# Side-chain chemistry of a minibinder against a Nocardia helicase associated domain

Arginine and lysine pose a double problem for a binder, since their charged tips need water or a polar partner while their long stems offer nonpolar surface. The site studied here, on a helicase associated domain-containing protein from Nocardia, mixed such residues with aromatic and aliphatic ones. The target sequence may represent a single domain of that protein.

Target: MYQWESGFSRLVAYVDQHGHACVPQSYIDESGFRLGVWVLTQRRRKIKGAISDEQVERLEGLPDWTWNAKQ

Starting 78-residue minibinder: SNHFSPEAKRNLFEAAAQMLEDDVPDEADRERVARQIAEEVVARLEAEGLGGKMTLAQVLVSPVFDEVFDTLLAEYKQ

All structures and outcomes below were computed with a structural model and remain unverified by experiment.

Initially, binder helix 1 lay along target Q3, R34, W38, T41 and R44. Helix 3 met target Q25, L40 and R44, and helix 4 reached R44 and K48. Each step made a pair of swaps in the template, meaning the best binder found up to that point, and was judged against it.

## Helix 1 and the flanking contacts

In step 1, the sequence containing E14D+M19Y was predicted to bind the target more loosely. Both positions lay in helix 1. Binder E14 had rested against target R34, and the shorter aspartate added a salt bridge there. Binder M19 had lain against target T41 and R44; tyrosine kept both, reached R45 and hydrogen-bonded to the T41 backbone. These added contacts did not explain the loss, and the template stood.

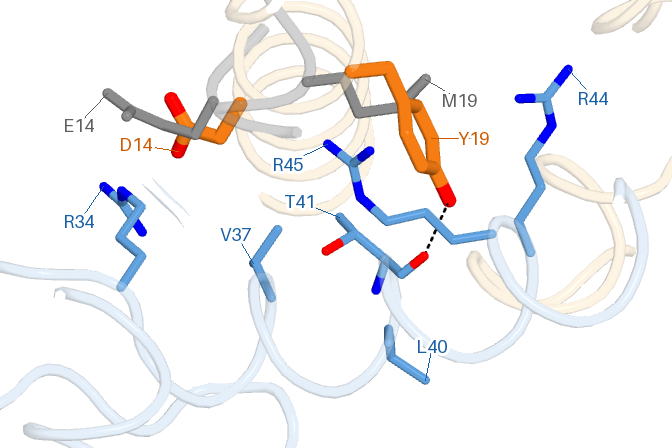
E14D+M19Y beside target R34, T41, R44 and R45, with old side chains in gray, new ones in orange and target residues in blue. Each close-up shows one of several predicted models, with close polar atoms joined by dashes; some don't hold up in repeat predictions, and the text doesn't count them.

All told, the D22E+A47Q variant of step 2 was expected to bind about as well as the template, which was retained. Binder D22, in helix 1, had only grazed target M1 and Q3, and glutamate grazed M1 alone. Position 47, in helix 2, had no lasting contact before or after. Keeping the charge at one marginal position and altering another outside the interface presumably changed little.

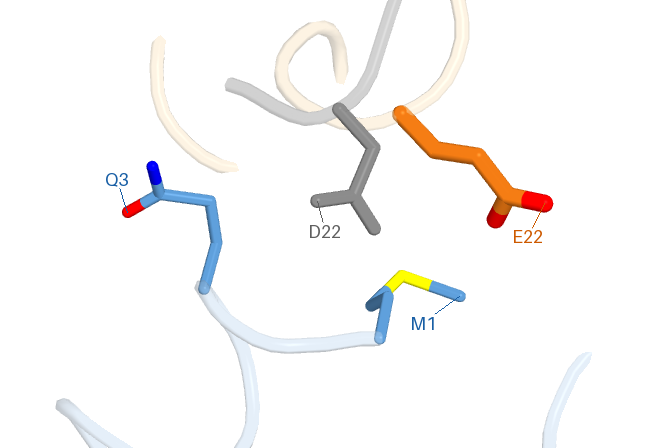
D22E near target M1 and Q3.

In step 3, A15R+D66E was predicted to disfavor complex formation strongly. No reliable pose emerged, and the pair was dropped. Binder A15, in helix 1, had sat just within reach of target V37 and T41, where arginine may have been too bulky. Binder D66, in helix 4, had formed salt bridges with target R44 and K48; glutamate preserved the charge but lengthened its reach. Either swap could have been responsible.

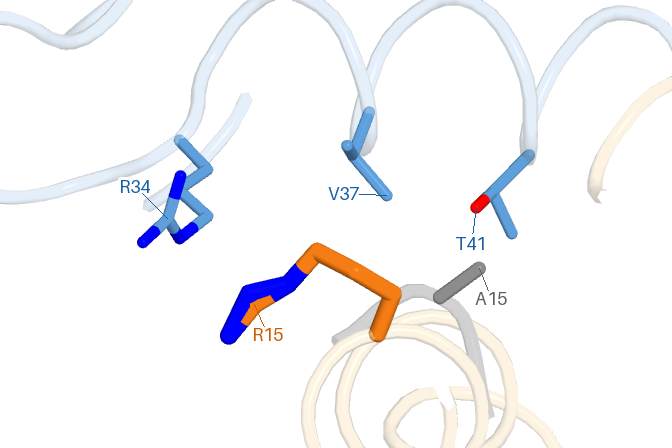
A15R with target R34, V37 and T41.

The computed effect of L56V+V61N in step 4 was a reduction in binding, so the template was kept. In helix 3, binder L56 had touched target Q25 and L40, whereas the shorter valine reached only L40. Binder V61 had brushed target R44, I47 and K48, and asparagine brushed only the first two. The pair plausibly gave up nonpolar packing without gaining a hydrogen bond in return.

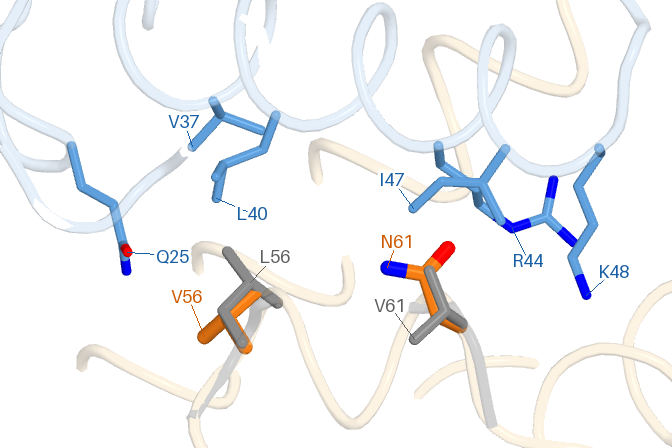
L56V+V61N among target Q25, L40, R44, I47 and K48.

The sequence containing E21K+L60T, in step 5, was predicted to bind far more loosely and was discarded, having no dependable pose. Binder E21, in helix 1, had leaned on target Q3, and lysine reversed its charge near a basic site. Binder L60, in helix 3, had hydrogen-bonded to target R44 through its backbone. Threonine could in principle do likewise, but it is smaller and less suited to helices, and may have disturbed that geometry.

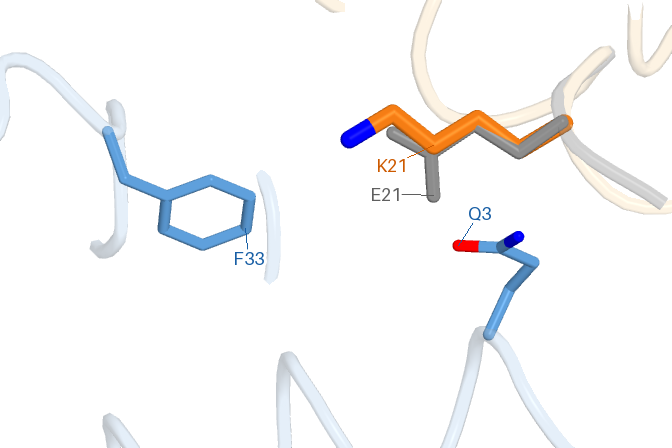
E21K, laid onto the template's pose, near target Q3 and F33.

In step 6, the A15Q+D66Y variant was modelled as binding much more weakly, again without a credible pose, and was set aside. Glutamine enlarged binder position 15 beside target V37 and T41, while tyrosine replaced the carboxylate that had paired with target R44 and K48. Crowding at position 15 would fit step 3 as well, but both steps had also changed position 66.

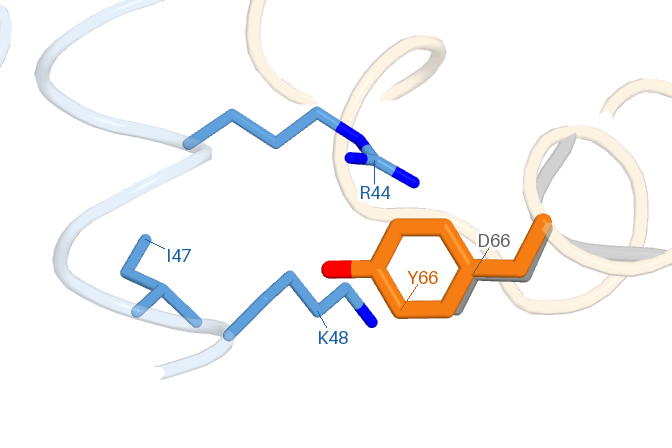
D66Y, laid onto the template's pose, with target R44, I47 and K48.

Q18R+L56P, in step 7, was expected to hinder complex formation severely; its placement was uncertain and it went no further. Binder Q18, in helix 1, had rested on target W38, and arginine would have brought positive charge near target R34. Proline removed the leucine that met target Q25 and L40 and, lacking an amide hydrogen, may have distorted helix 3.

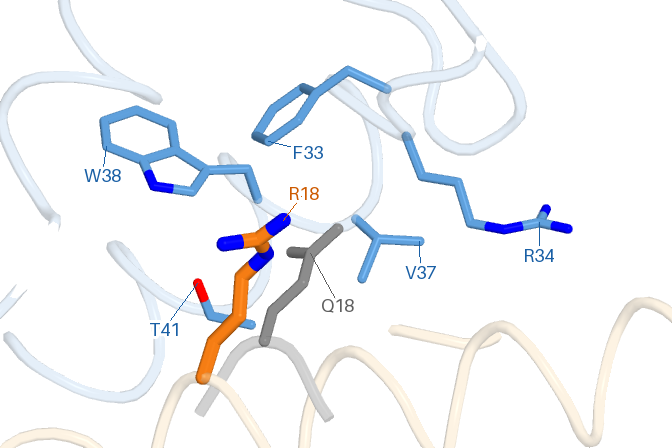
Q18R among target F33, R34, V37, W38 and T41.

## Helix 3 and the target's N-terminus

In step 8, the predicted effect of K9R+A57E on binding was an improvement, and this variant became the template. Binder position 9, in helix 1, made no persistent contact as either lysine or arginine. In helix 3, binder A57 had scarcely reached target L40, but glutamate lay against it, and the backbone of binder V61 gained a hydrogen bond to target K48. Glutamate's length and charge may have suited this basic surface, although its contribution was not isolated.

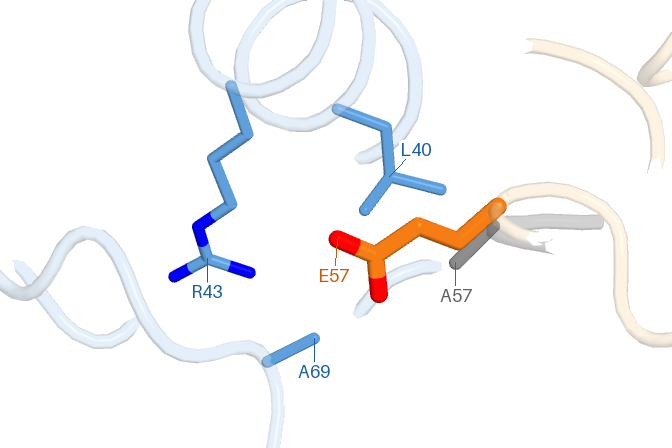
A57E with target L40, R43 and A69.

The sequence containing R10Q+E57K, in step 9, was computed to bind far more loosely, with no trustworthy pose, and was not kept. Binder R10, in helix 1, had sat close to the like charge of target R34, so glutamine should have eased a repulsion. Suspicion therefore fell more on lysine 57, which reversed the charge beside target L40 and the neighboring R43, though the paired swaps left this unproven.

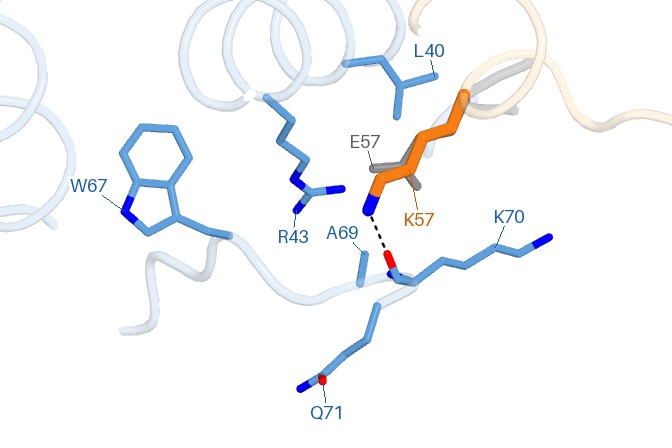
E57K with target L40, R43, W67 and K70.

Overall, the D22N+E57V variant of step 10 was predicted to bind much more weakly and was rejected. Binder D22 by now hydrogen-bonded to the backbone of target M1; asparagine kept that bond and added packing on M1. Valine 57 still touched target L40. Elsewhere, binder Q18 lost its contact with target F33 and its hydrogen bond to the W38 backbone. Since both swaps preserved local contacts, removing two negative charges or loosening Q18 may have mattered more.

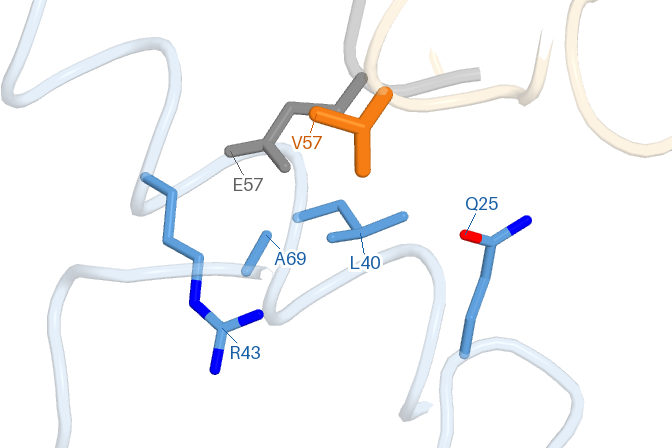
E57V beside target Q25, L40 and R43.

In step 11, A15K+D22Q was expected to disfavor complex formation heavily, and with no convincing pose it left the template unchanged. Lysine placed a long, charged chain by target V37 and T41, while glutamine neutralized the binder residue bonded to the target M1 backbone. Enlargement of A15 had now accompanied a large predicted loss with different partner swaps, suggesting little room there.

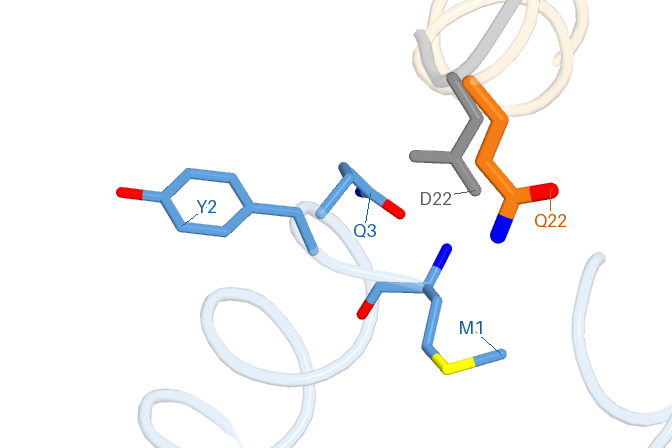
D22Q, laid onto the template's pose, near target M1, Y2 and Q3.

## Helix 4 and the contact with target R44

For N11E+D66H in step 12, the modelled effect on binding was a large reduction, and the template stayed. Binder N11, in helix 1, had hydrogen-bonded to target R34 and touched V37, but glutamate only skimmed R34. Histidine 66 traded the salt bridges to target R44 and K48 for packing and a hydrogen bond with R44.

The pose also shifted. Binder Q18 came against target R34, M19 met target V37, and D22 bonded to the target W4 backbone. Binder R10 and E14 left target R34, and Q18 lost its bond to the W38 backbone. Losing the N11 hydrogen bond was one possible cause of the setback.

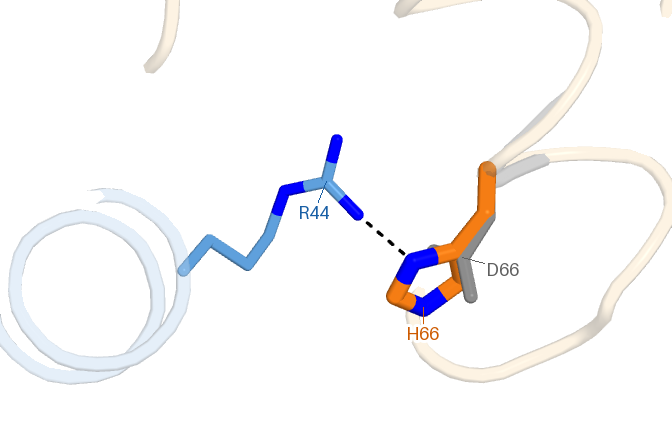
D66H beside target R44, with the old binder laid onto the new pose.

In step 13, the sequence containing E21D+D66Q was predicted to bind more tightly, and it became the template. Binder position 21 still rested on target Q3, while glutamine 66 lay against target R44 without either salt bridge. The pose shifted, with the same gains and losses elsewhere as in step 12. Neither the shift nor the loss of those bridges could thus explain the earlier result alone. Retaining N11, or glutamine's flexibility along the arginine stem, may have made the difference.

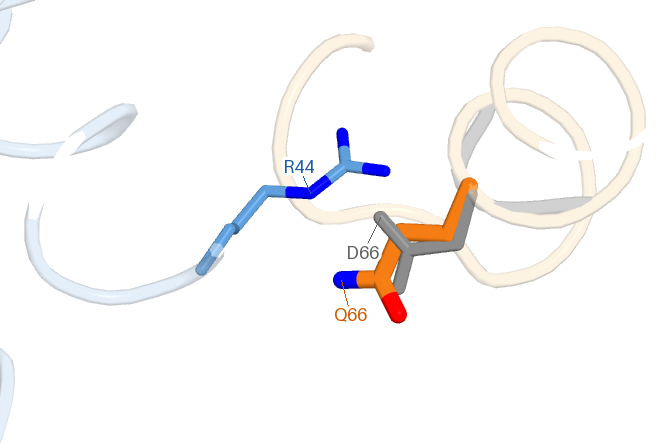
D66Q beside target R44, with the old binder laid onto the new pose.

## The edges at target W4 and Q25

Taken as a whole, the D22M+V61N variant of step 14 was computed to bind more strongly and was adopted as the template. In the shifted pose, binder D22 had bonded to the target W4 backbone and formed a salt bridge with R45. Methionine gave up both but lay against W4 and R45, plausibly covering the ring and the arginine stem. Binder V61 had only brushed target Q25 and L40, whereas asparagine hydrogen-bonded to Q25. V61N had found no such partner in step 4, so its value may have depended on the pose.

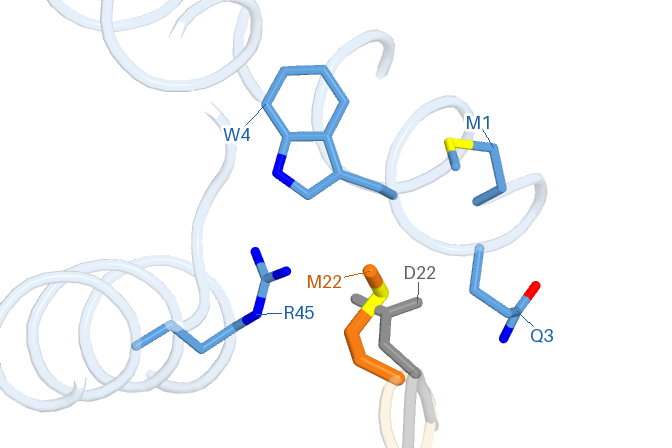
D22M with target M1, Q3, W4 and R45.

In step 15, D21E+M22Q was predicted to leave complex formation essentially unaffected, and the template was retained. Either acid at binder position 21 touched target Q3. Glutamine 22 kept methionine's contacts with target W4 and R45 and added a hydrogen bond to Q42. Unless the swaps offset each other, reach seemed more important at position 22 than strict hydrophobicity.

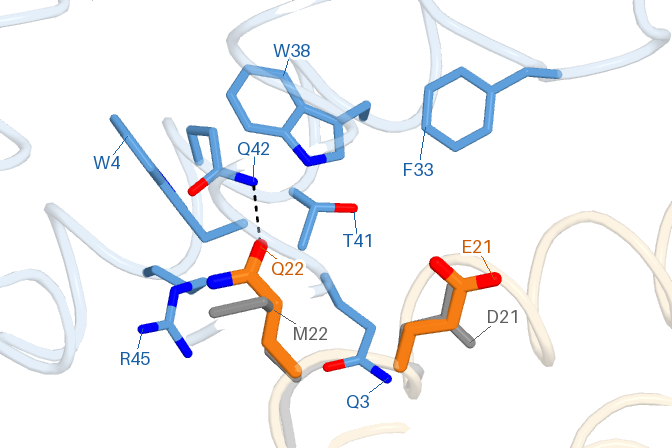
D21E+M22Q with target Q3, W4, Q42 and R45.

The expected effect of E57R+F65I in step 16 was a steep reduction in binding, and neither swap was kept. Binder E57 now rested on target Q25; arginine did too, adding a hydrogen bond through its backbone. In helix 4, binder F65 had lightly touched target R44, but isoleucine made no stable contact, and binder M19 lost target V37. Charge reversal at position 57 fitted step 9, although removing the aromatic ring might also have unsettled the binder's own packing.

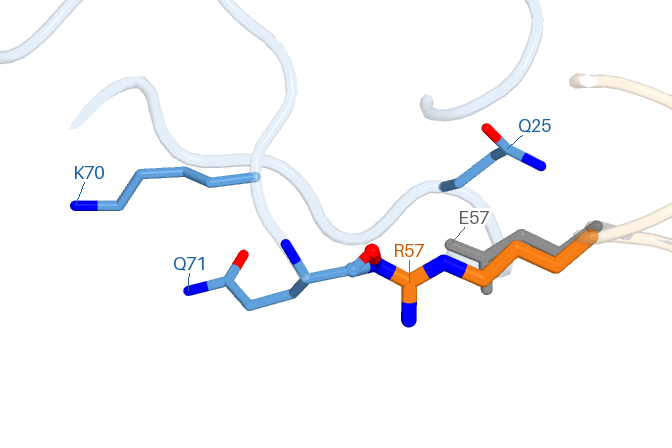
E57R with target Q25, K70 and Q71.

## The resulting interface

The best design was that of step 14, carrying K9R+E21D+D22M+A57E+V61N+D66Q. It was predicted to bind far better than the starting sequence, with a confidently modelled interface.

Final minibinder: SNHFSPEARRNLFEAAAQMLDMDVPDEADRERVARQIAEEVVARLEAEGLGGKMTLEQVLNSPVFQEVFDTLLAEYKQ

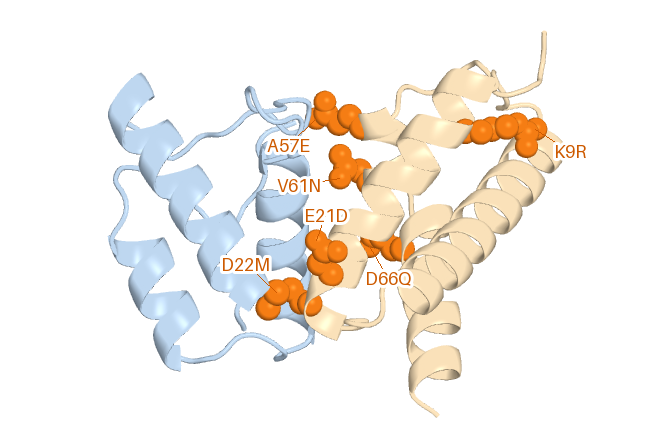
The final complex, with the target in pale blue, the binder in pale orange and side chains that differ from the start as orange spheres.

The predictions favored a helix 1 that met target R34 with a hydrogen bond from N11, a salt bridge from E14 and a backbone-directed bond from Q18, which also touched target F33. Flexible, nonpolar M19 covered target V37 and R44. An acid of either length served at position 21 against target Q3, and methionine or glutamine at position 22 spanned target W4 and R45.

In helix 3, they favored glutamate at 57 and asparagine at 61 against target Q25, with L60 resting on target L40 and bonding through its backbone to R44. In helix 4, neutral Q66 lay against target R44, while D70 supplied a salt bridge to K48.

Because swaps came in pairs, the cautions remained inferences. The predictions argued against enlarging A15, replacing the acid at 57, adding positive charge at 18 or 21, placing rings at 66, and putting proline in helix 3. They supported keeping N11, L56, L60 and F65. Above all, they favored side chains that fitted the stems of the target's basic residues as well as their tips, since an extra salt bridge or hydrogen bond did not by itself ensure tighter predicted binding.